Nanobody side chains at the surface of the thioesterase YigI

An arginine projects from a strand of the target, the medium/long-chain acyl-CoA thioesterase YigI, in a site that also takes in a helix and an alanine-rich loop. The binder is a nanobody. All structures and effects described here come from computational prediction, and none has been confirmed by experiment.

Target sequence: MTAPFDPAAAGWETVDMSEFMDLIGPVWQRADAAGLLHGLVVEGKHRNRNGVVHGGVMATLLDMALGRVAAEAQGGRRQATISLDLQFLAPVETGEFLVAEGRVVRATRSILFMQGTLRVEDRVCAVGQGVWKILGT

Starting nanobody: QVQLVESGGGLVQPGGSLRLSCAASGFTLSENIVTWVRQAPGKGPEWIAVIFEAGGVLRTDSTKGRFTISRDNAKNTLYLQMTSLKPEDTALYYCAKKKDLLTSEFYRGPGTQVTVSS

Computed backbone of the complex, before any changes:
């Protein structure tokens, strides 16, 4: 096996994490021209019985990433997930760096409609869309 | 038909201020993530600030809060307010927008040169 991707060397930084995300993490983030990106170096703990990344791990990463993009898009207000739908398009292997990217499709006073992707380099591994509630409105 | 056209650059003394503009056409600014990026001679691109669809902003730490991104939705124009300028801020500044979620490609403008020298 060649040396795994090193997110820190590529300008990523770890995210302070909650108890649940600590089980999945470390999760990395990087802000750039695409907005706020989140990444995960896939490890053995993320695998399903087929030896590829569990769909639940992919859903967890995208849910967390879209929630954080939604929060930043609204000036840091907290959000809660109402729905998240995904289509899994390609498997992800141990050692790969899985990256989540998201955008706001539409925002109302209390609701954000979000779209996102999970990608390893140029390979799109999942697409998703969902709805977030702006808390305190 | 997507276009981004920057203006407002020029020669300025250290400590000065400058406001850059980015006129957008072919898309609505408030429906897109839009960013300011700079590129100094011999360096790679460096993102400066991003404004999200709903108005939230993120700014790079390297400018230490001296640069502020904003937009005027009625004019479909993005701004970068630069203060306390330093020689290391000398660069070509351009605005950029992601083409779509499925690629790593961006639309960008030709840029406006900012030169900070005493």
């Amino acid at each position: 096996m060649t040396a795994p991707f090193d997110p820190a060397a590529a300008g990523w930084e770890t995210v302070d994490m909650s108890e649940f995300m600590d089980l999945i993490g470390p999760v990395w983030q990087r802000a750039d021209a695409a907005g706020l990106l989140h990444g995960l170096v896939v490890e053995g703990k993320h695998r399903n019985r087929n030896g590829v990344v569990h769909g639940g791990v992919m859903a967890t990463l995208l849910d967390m990433a879209l929630g954080r993009v939604a929060a930043e898009a609204q000036g840091g207000r907290r959000q809660a997930t109402i729905s998240l739908d995904l289509q899994f398009l390609a498997p992800v292997e141990t050692g790969e760096f899985l990256v989540a990217e998201g955008r706001v499709v539409r925002a109302t006073r209390s609701i954000l409609f979000m779209q996102g992707t999970l990608r390893v380099e140029d390979r799109v591994c999942a697409v998703g869309q969902g709805v977030w509630k702006i808390l305190g409105t | 038909q997507v276009q981004l056209v920057e203006s407002g650059g020029g020669l300025v003394q250290p400590g000065g201020s400058l406001r850059l503009s980015c006129a957008a056409s072919g898309f609505t600014l408030s429906e897109n993530i839009v960013t300011w990026v700079r590129q100094a001679p011999g360096k790679g691109p460096e993102w400066i600030a991003v404004i999200f669809e709903a108005g939230g902003v993120l700014r790079t730490d390297s400018t230490k809060g001296r640069f502020t991104i904003s937009r005027d939705n009625a004019k479909n124009t993005l701004y970068l307010q630069m203060t306390s300028l330093k020689p290391e801020d000398t660069a070509l500044y351009y605005c950029a927008k992601k083409k779509d979620l499925l690629t790593s490609e961006f639309y960008r403008g030709p840029g406006t040169q900012v030169t900070v020298s005493s």

Numbering runs sequentially along each chain and follows no antibody scheme. Each candidate carries replacements in the template, the best nanobody so far.

Q: What does valine in place of Gly56, in CDR2, do?

A: Predicted binding is reduced. Glycine forms a backbone hydrogen bond with target Ala73. Valine rests against target Ala73 and Val104, but the bond is lost and the nanobody shifts, suggesting that this close approach leaves little room for a side chain.

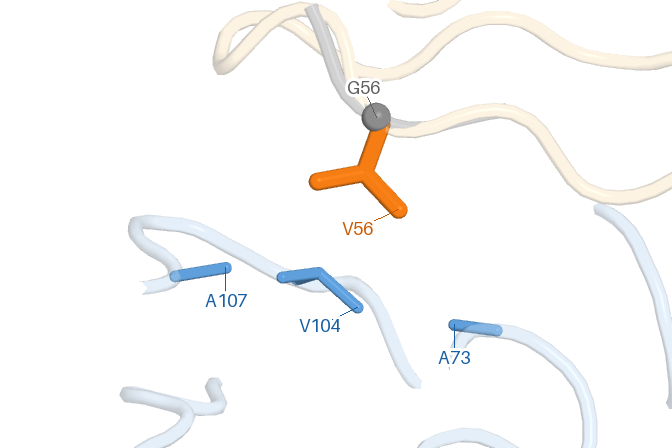
Valine (orange) in place of Gly56 (gray), with target Ala73, Val104 and Ala107 (blue) and the old binder laid onto the new pose. Throughout, dashed lines are the polar contacts of just the one model drawn; the text follows the consensus of the predictions, so the two can differ.

Q: How does lysine in place of Phe52, also in CDR2, fare?

A: It is predicted to be strongly deleterious. The phenyl ring lies against target Gly35 and the helix residues Val69, Glu72 and Ala73. With lysine, no reliable complex emerges. A flexible, charged chain is probably a poor substitute for the ring, even with a glutamate nearby.

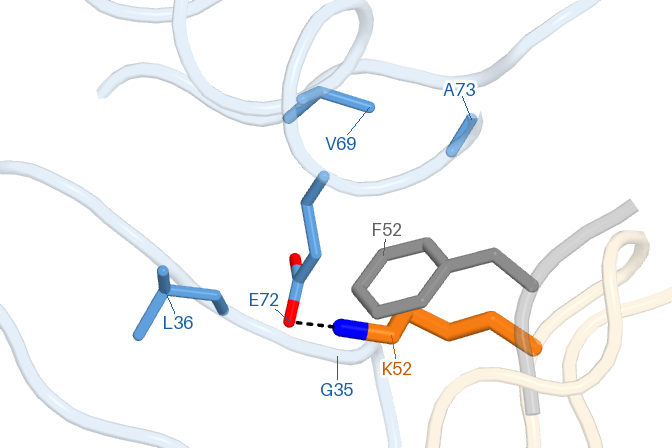
Lysine in place of Phe52, with target Gly35, Val69, Glu72 and Ala73.

Q: What about leucine in place of Phe52?

A: Predicted binding is greatly reduced, and the nanobody again cannot be placed with confidence. Hydrophobicity alone seems insufficient to reproduce the ring's fit between the target's loop and helix.

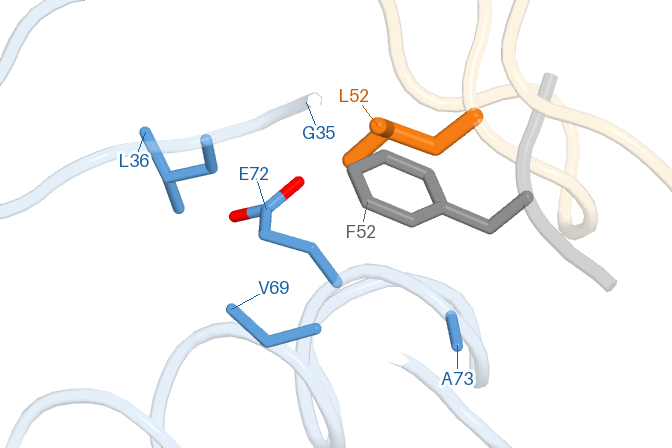
Leucine in place of Phe52, with target Gly35, Val69, Glu72 and Ala73.

Q: What follows from isoleucine in place of Thr35, in CDR1?

A: The replacement is predicted to be highly deleterious. Threonine sits against target Ala33, whereas the candidate has no dependable binding arrangement. Added bulk or the missing hydroxyl could be responsible.

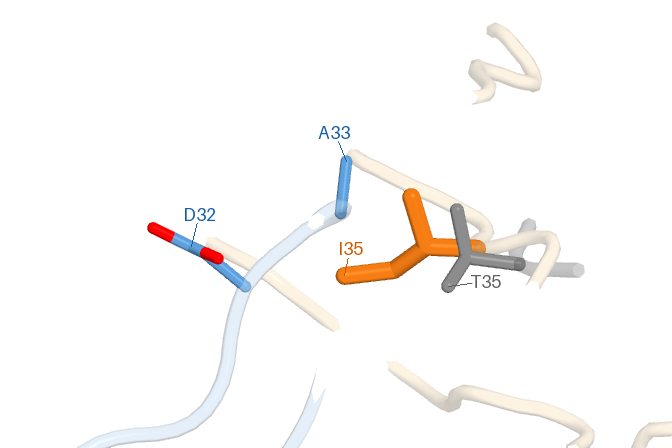
Isoleucine in place of Thr35, with target Asp32 and Ala33.

Q: How does tyrosine in place of Ile33, in CDR1, compare?

A: Predicted binding is sharply reduced. Isoleucine leans on Arg103, the target's projecting arginine. The larger ring may not fit there, though the modelled complex is too uncertain to show this.

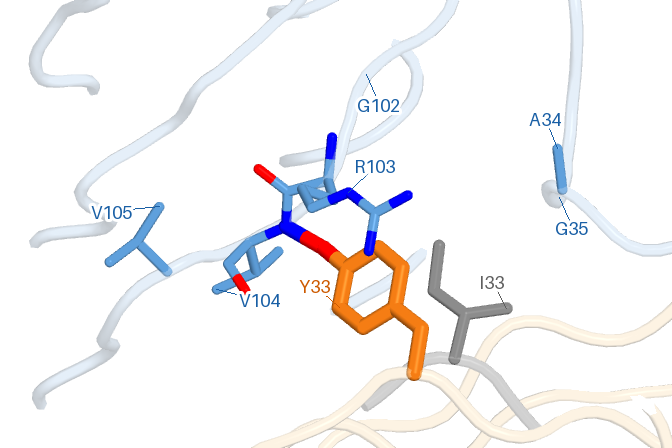
Tyrosine in place of Ile33, with target Ala34, Gly35 and Arg103.

Q: What is the effect of leucine in place of Ser104, in CDR3?

A: Predicted binding is improved. Serine only grazes target Asp122, while leucine lies against both Asp122 and Arg119, probably using its longer reach to cover their nonpolar portions. This candidate becomes the template.

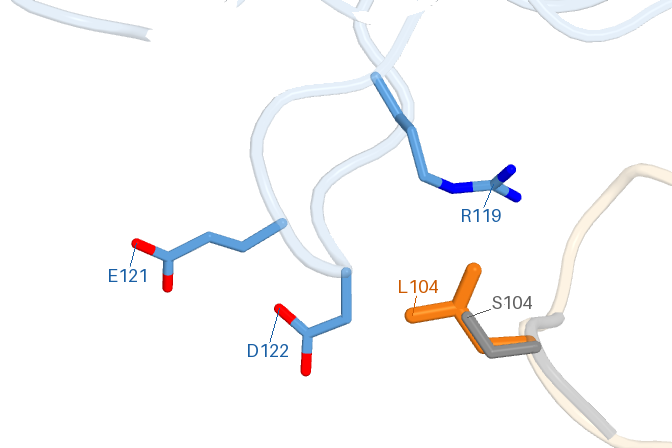
Leucine in place of Ser104, with target Arg119, Glu121 and Asp122.

Q: What does leucine in place of Ala54, in CDR2, do?

A: It is predicted to be beneficial. Alanine touches target Ala73, whereas leucine reaches Gln74 on the target's helix and Ala107 on a strand, apparently filling space between them. Leu54 is carried forward.

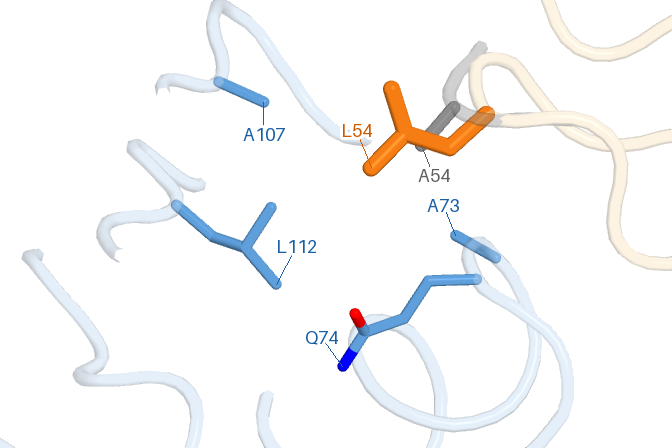
Leucine in place of Ala54, with target Ala73, Gln74 and Ala107.

Q: What happens with serine in place of Gly55, in CDR2, together with lysine in place of Leu104?

A: Predicted binding is essentially unchanged, so neither is kept. Serine loses glycine's backbone hydrogen bond to target Ala73 and scarcely meets that residue. Lysine keeps contact with target Arg119, adding a salt bridge to Asp122 and a hydrogen bond to the Glu121 backbone. A loss and a gain may cancel, or both replacements may matter little.

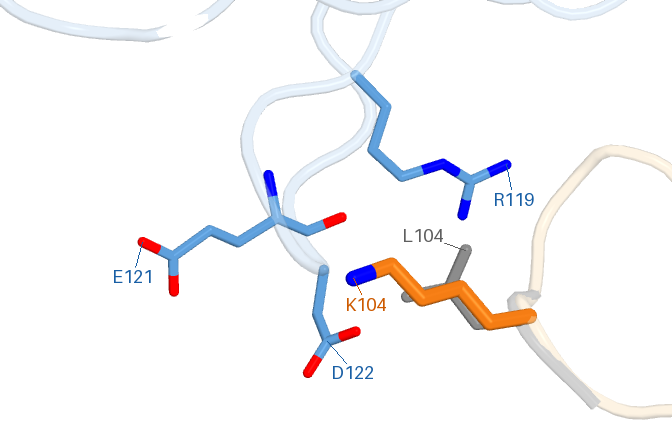
Lysine in place of Leu104, with target Arg119, Glu121 and Asp122.

Q: How does tyrosine in place of Phe52 fare alongside serine in place of Asp100, in CDR3?

A: The pair is predicted to be beneficial, and both enter the template. Tyrosine keeps a ring against the target's helix and adds a hydrogen bond to the backbone of target Leu36. Binder Thr35 gains a hydrogen bond to the backbone of target Ala33, which binder Trp47 and Val50 now touch too. Position 100 has no consistent target contact before or after. Tyrosine offers the more visible explanation, but the two effects cannot be separated.

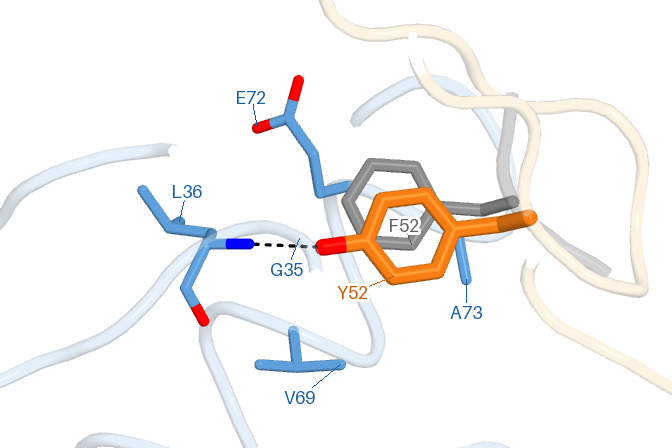
Tyrosine in place of Phe52, with target Leu36, Val69, Glu72 and Ala73.

Q: What results from glutamine in place of Glu53, in CDR2, plus phenylalanine in place of Leu101, in CDR3?

A: Predicted binding is reduced. Glutamine preserves the hydrogen bond to the backbone of target Val104 but gives up the salt bridge with Arg103. Leucine spans target Glu101, Gly102, Arg103, Gln115 and Gly116, and its backbone bonds to Thr117 and Arg119. Phenylalanine touches Thr117 but loses those bonds and the contact with Glu101 and Gly102. Either the lost charge or the altered fit could account for the decline.

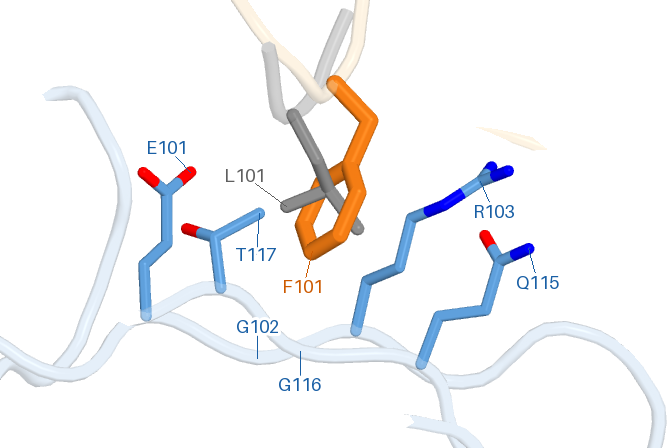
Phenylalanine in place of Leu101, with target Arg103, Gln115, Gly116 and Thr117.

Q: What about methionine in place of Tyr52, combined with proline in place of Leu101?

A: Together they are predicted to be strongly deleterious. Methionine still meets target Glu72 and Ala73, but loses Val69 and the bond to Leu36. Proline, which has no backbone amide hydrogen to donate, retains only target Arg103 among leucine's partners. Both losses plausibly contribute.

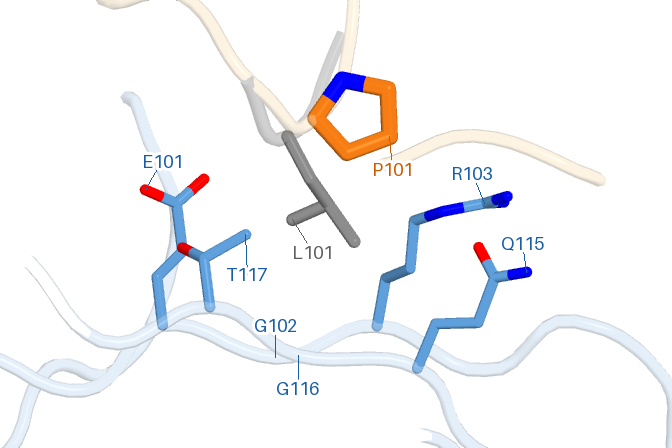
Proline in place of Leu101, with target Glu101, Arg103, Gln115 and Thr117.

Q: What does arginine in place of Glu53 do?

A: Predicted binding is greatly reduced. Arginine still touches target Val104, but its hydrogen bond goes to the Val105 backbone and the salt bridge with Arg103 disappears. Putting a positive charge beside the target's arginine is a likely cause.

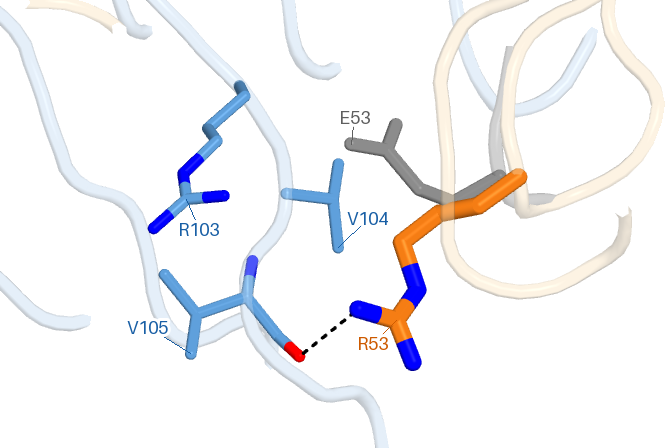
Arginine in place of Glu53, with target Arg103, Val104 and Val105.

Q: How does tyrosine in place of Thr35 compare?

A: It is predicted to be severely deleterious. In the template, threonine both touches target Ala33 and bonds to its backbone, while the candidate yields no trustworthy placement. Tyrosine has a hydroxyl yet fares like isoleucine, which points to limited space.

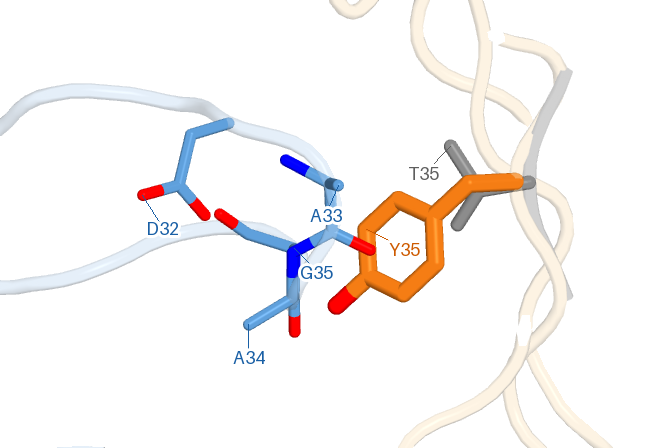
Tyrosine in place of Thr35, laid onto the template's pose, with target Asp32, Ala33 and Ala34.

Q: What is the effect of leucine in place of Tyr52?

A: Predicted binding is reduced. Leucine keeps target Glu72 and Ala73 but neither reaches Val69 nor bonds to Leu36. The drop is milder than when leucine replaces phenylalanine in the starting nanobody, perhaps because other contacts now help hold the complex together.

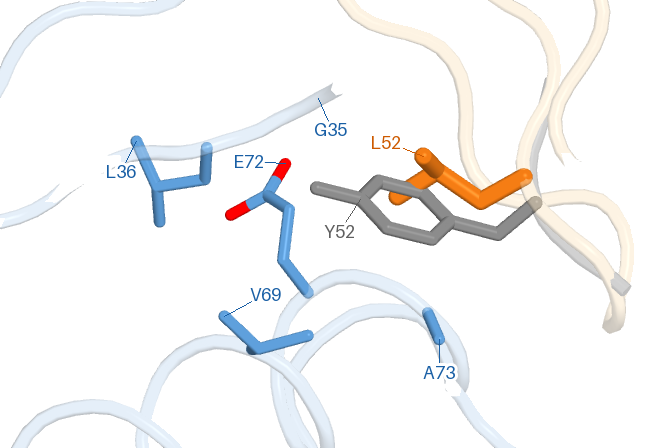
Leucine in place of Tyr52, with target Leu36, Val69, Glu72 and Ala73.

Q: What happens with serine in place of Tyr52?

A: This replacement is predicted to be highly deleterious. Serine touches only target Ala73, and binder Leu54 and Gly56 lose their respective contacts with target Gln74 and Ala73. A hydroxyl on so short a side chain apparently cannot stand in for tyrosine.

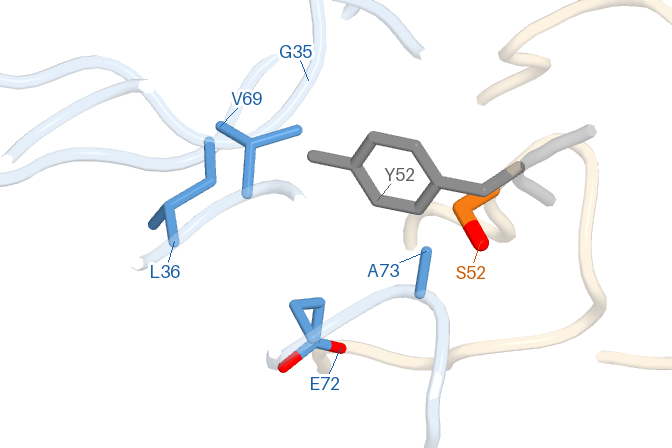
Serine in place of Tyr52, with target Leu36, Val69, Glu72 and Ala73.

The best design overall has tyrosine in place of Phe52, leucine in place of Ala54, serine in place of Asp100 and leucine in place of Ser104. Its predicted binding is greatly improved over the start, and its interface is modelled with confidence.

Final nanobody: QVQLVESGGGLVQPGGSLRLSCAASGFTLSENIVTWVRQAPGKGPEWIAVIYELGGVLRTDSTKGRFTISRDNAKNTLYLQMTSLKPEDTALYYCAKKKSLLTLEFYRGPGTQVTVSS

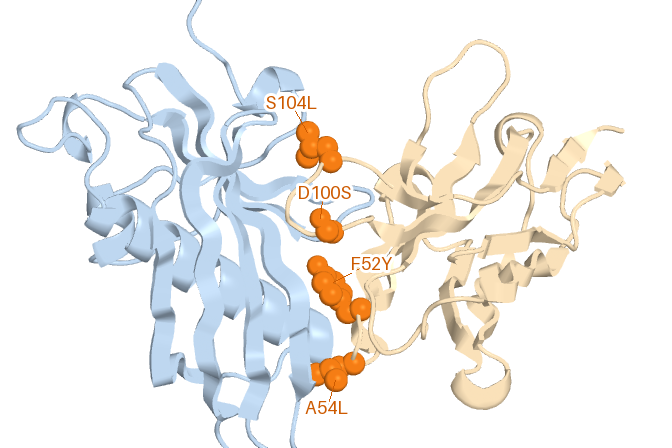
The final complex, with the target pale blue, the binder pale orange and side chains that differ from the start as orange spheres.

Against this target, the predictions favor an aromatic ring at binder position 52 beside the helix, with tyrosine in the best design. They also favor glutamate at 53 to pair with target Arg103, and leucine at 54 to span helix and strand. In CDR3, leucine at 104 covers target Arg119 and Asp122, and lysine may be tolerated there. Binder Leu101 lies broadly across the target's strands, although its alternatives appear only in paired replacements.

The predictions also favor keeping binder Ile33, Thr35 and Gly56, where the larger side chains tried all reduce predicted binding. The other things to avoid are a nonaromatic residue at 52 and a positive charge at 53.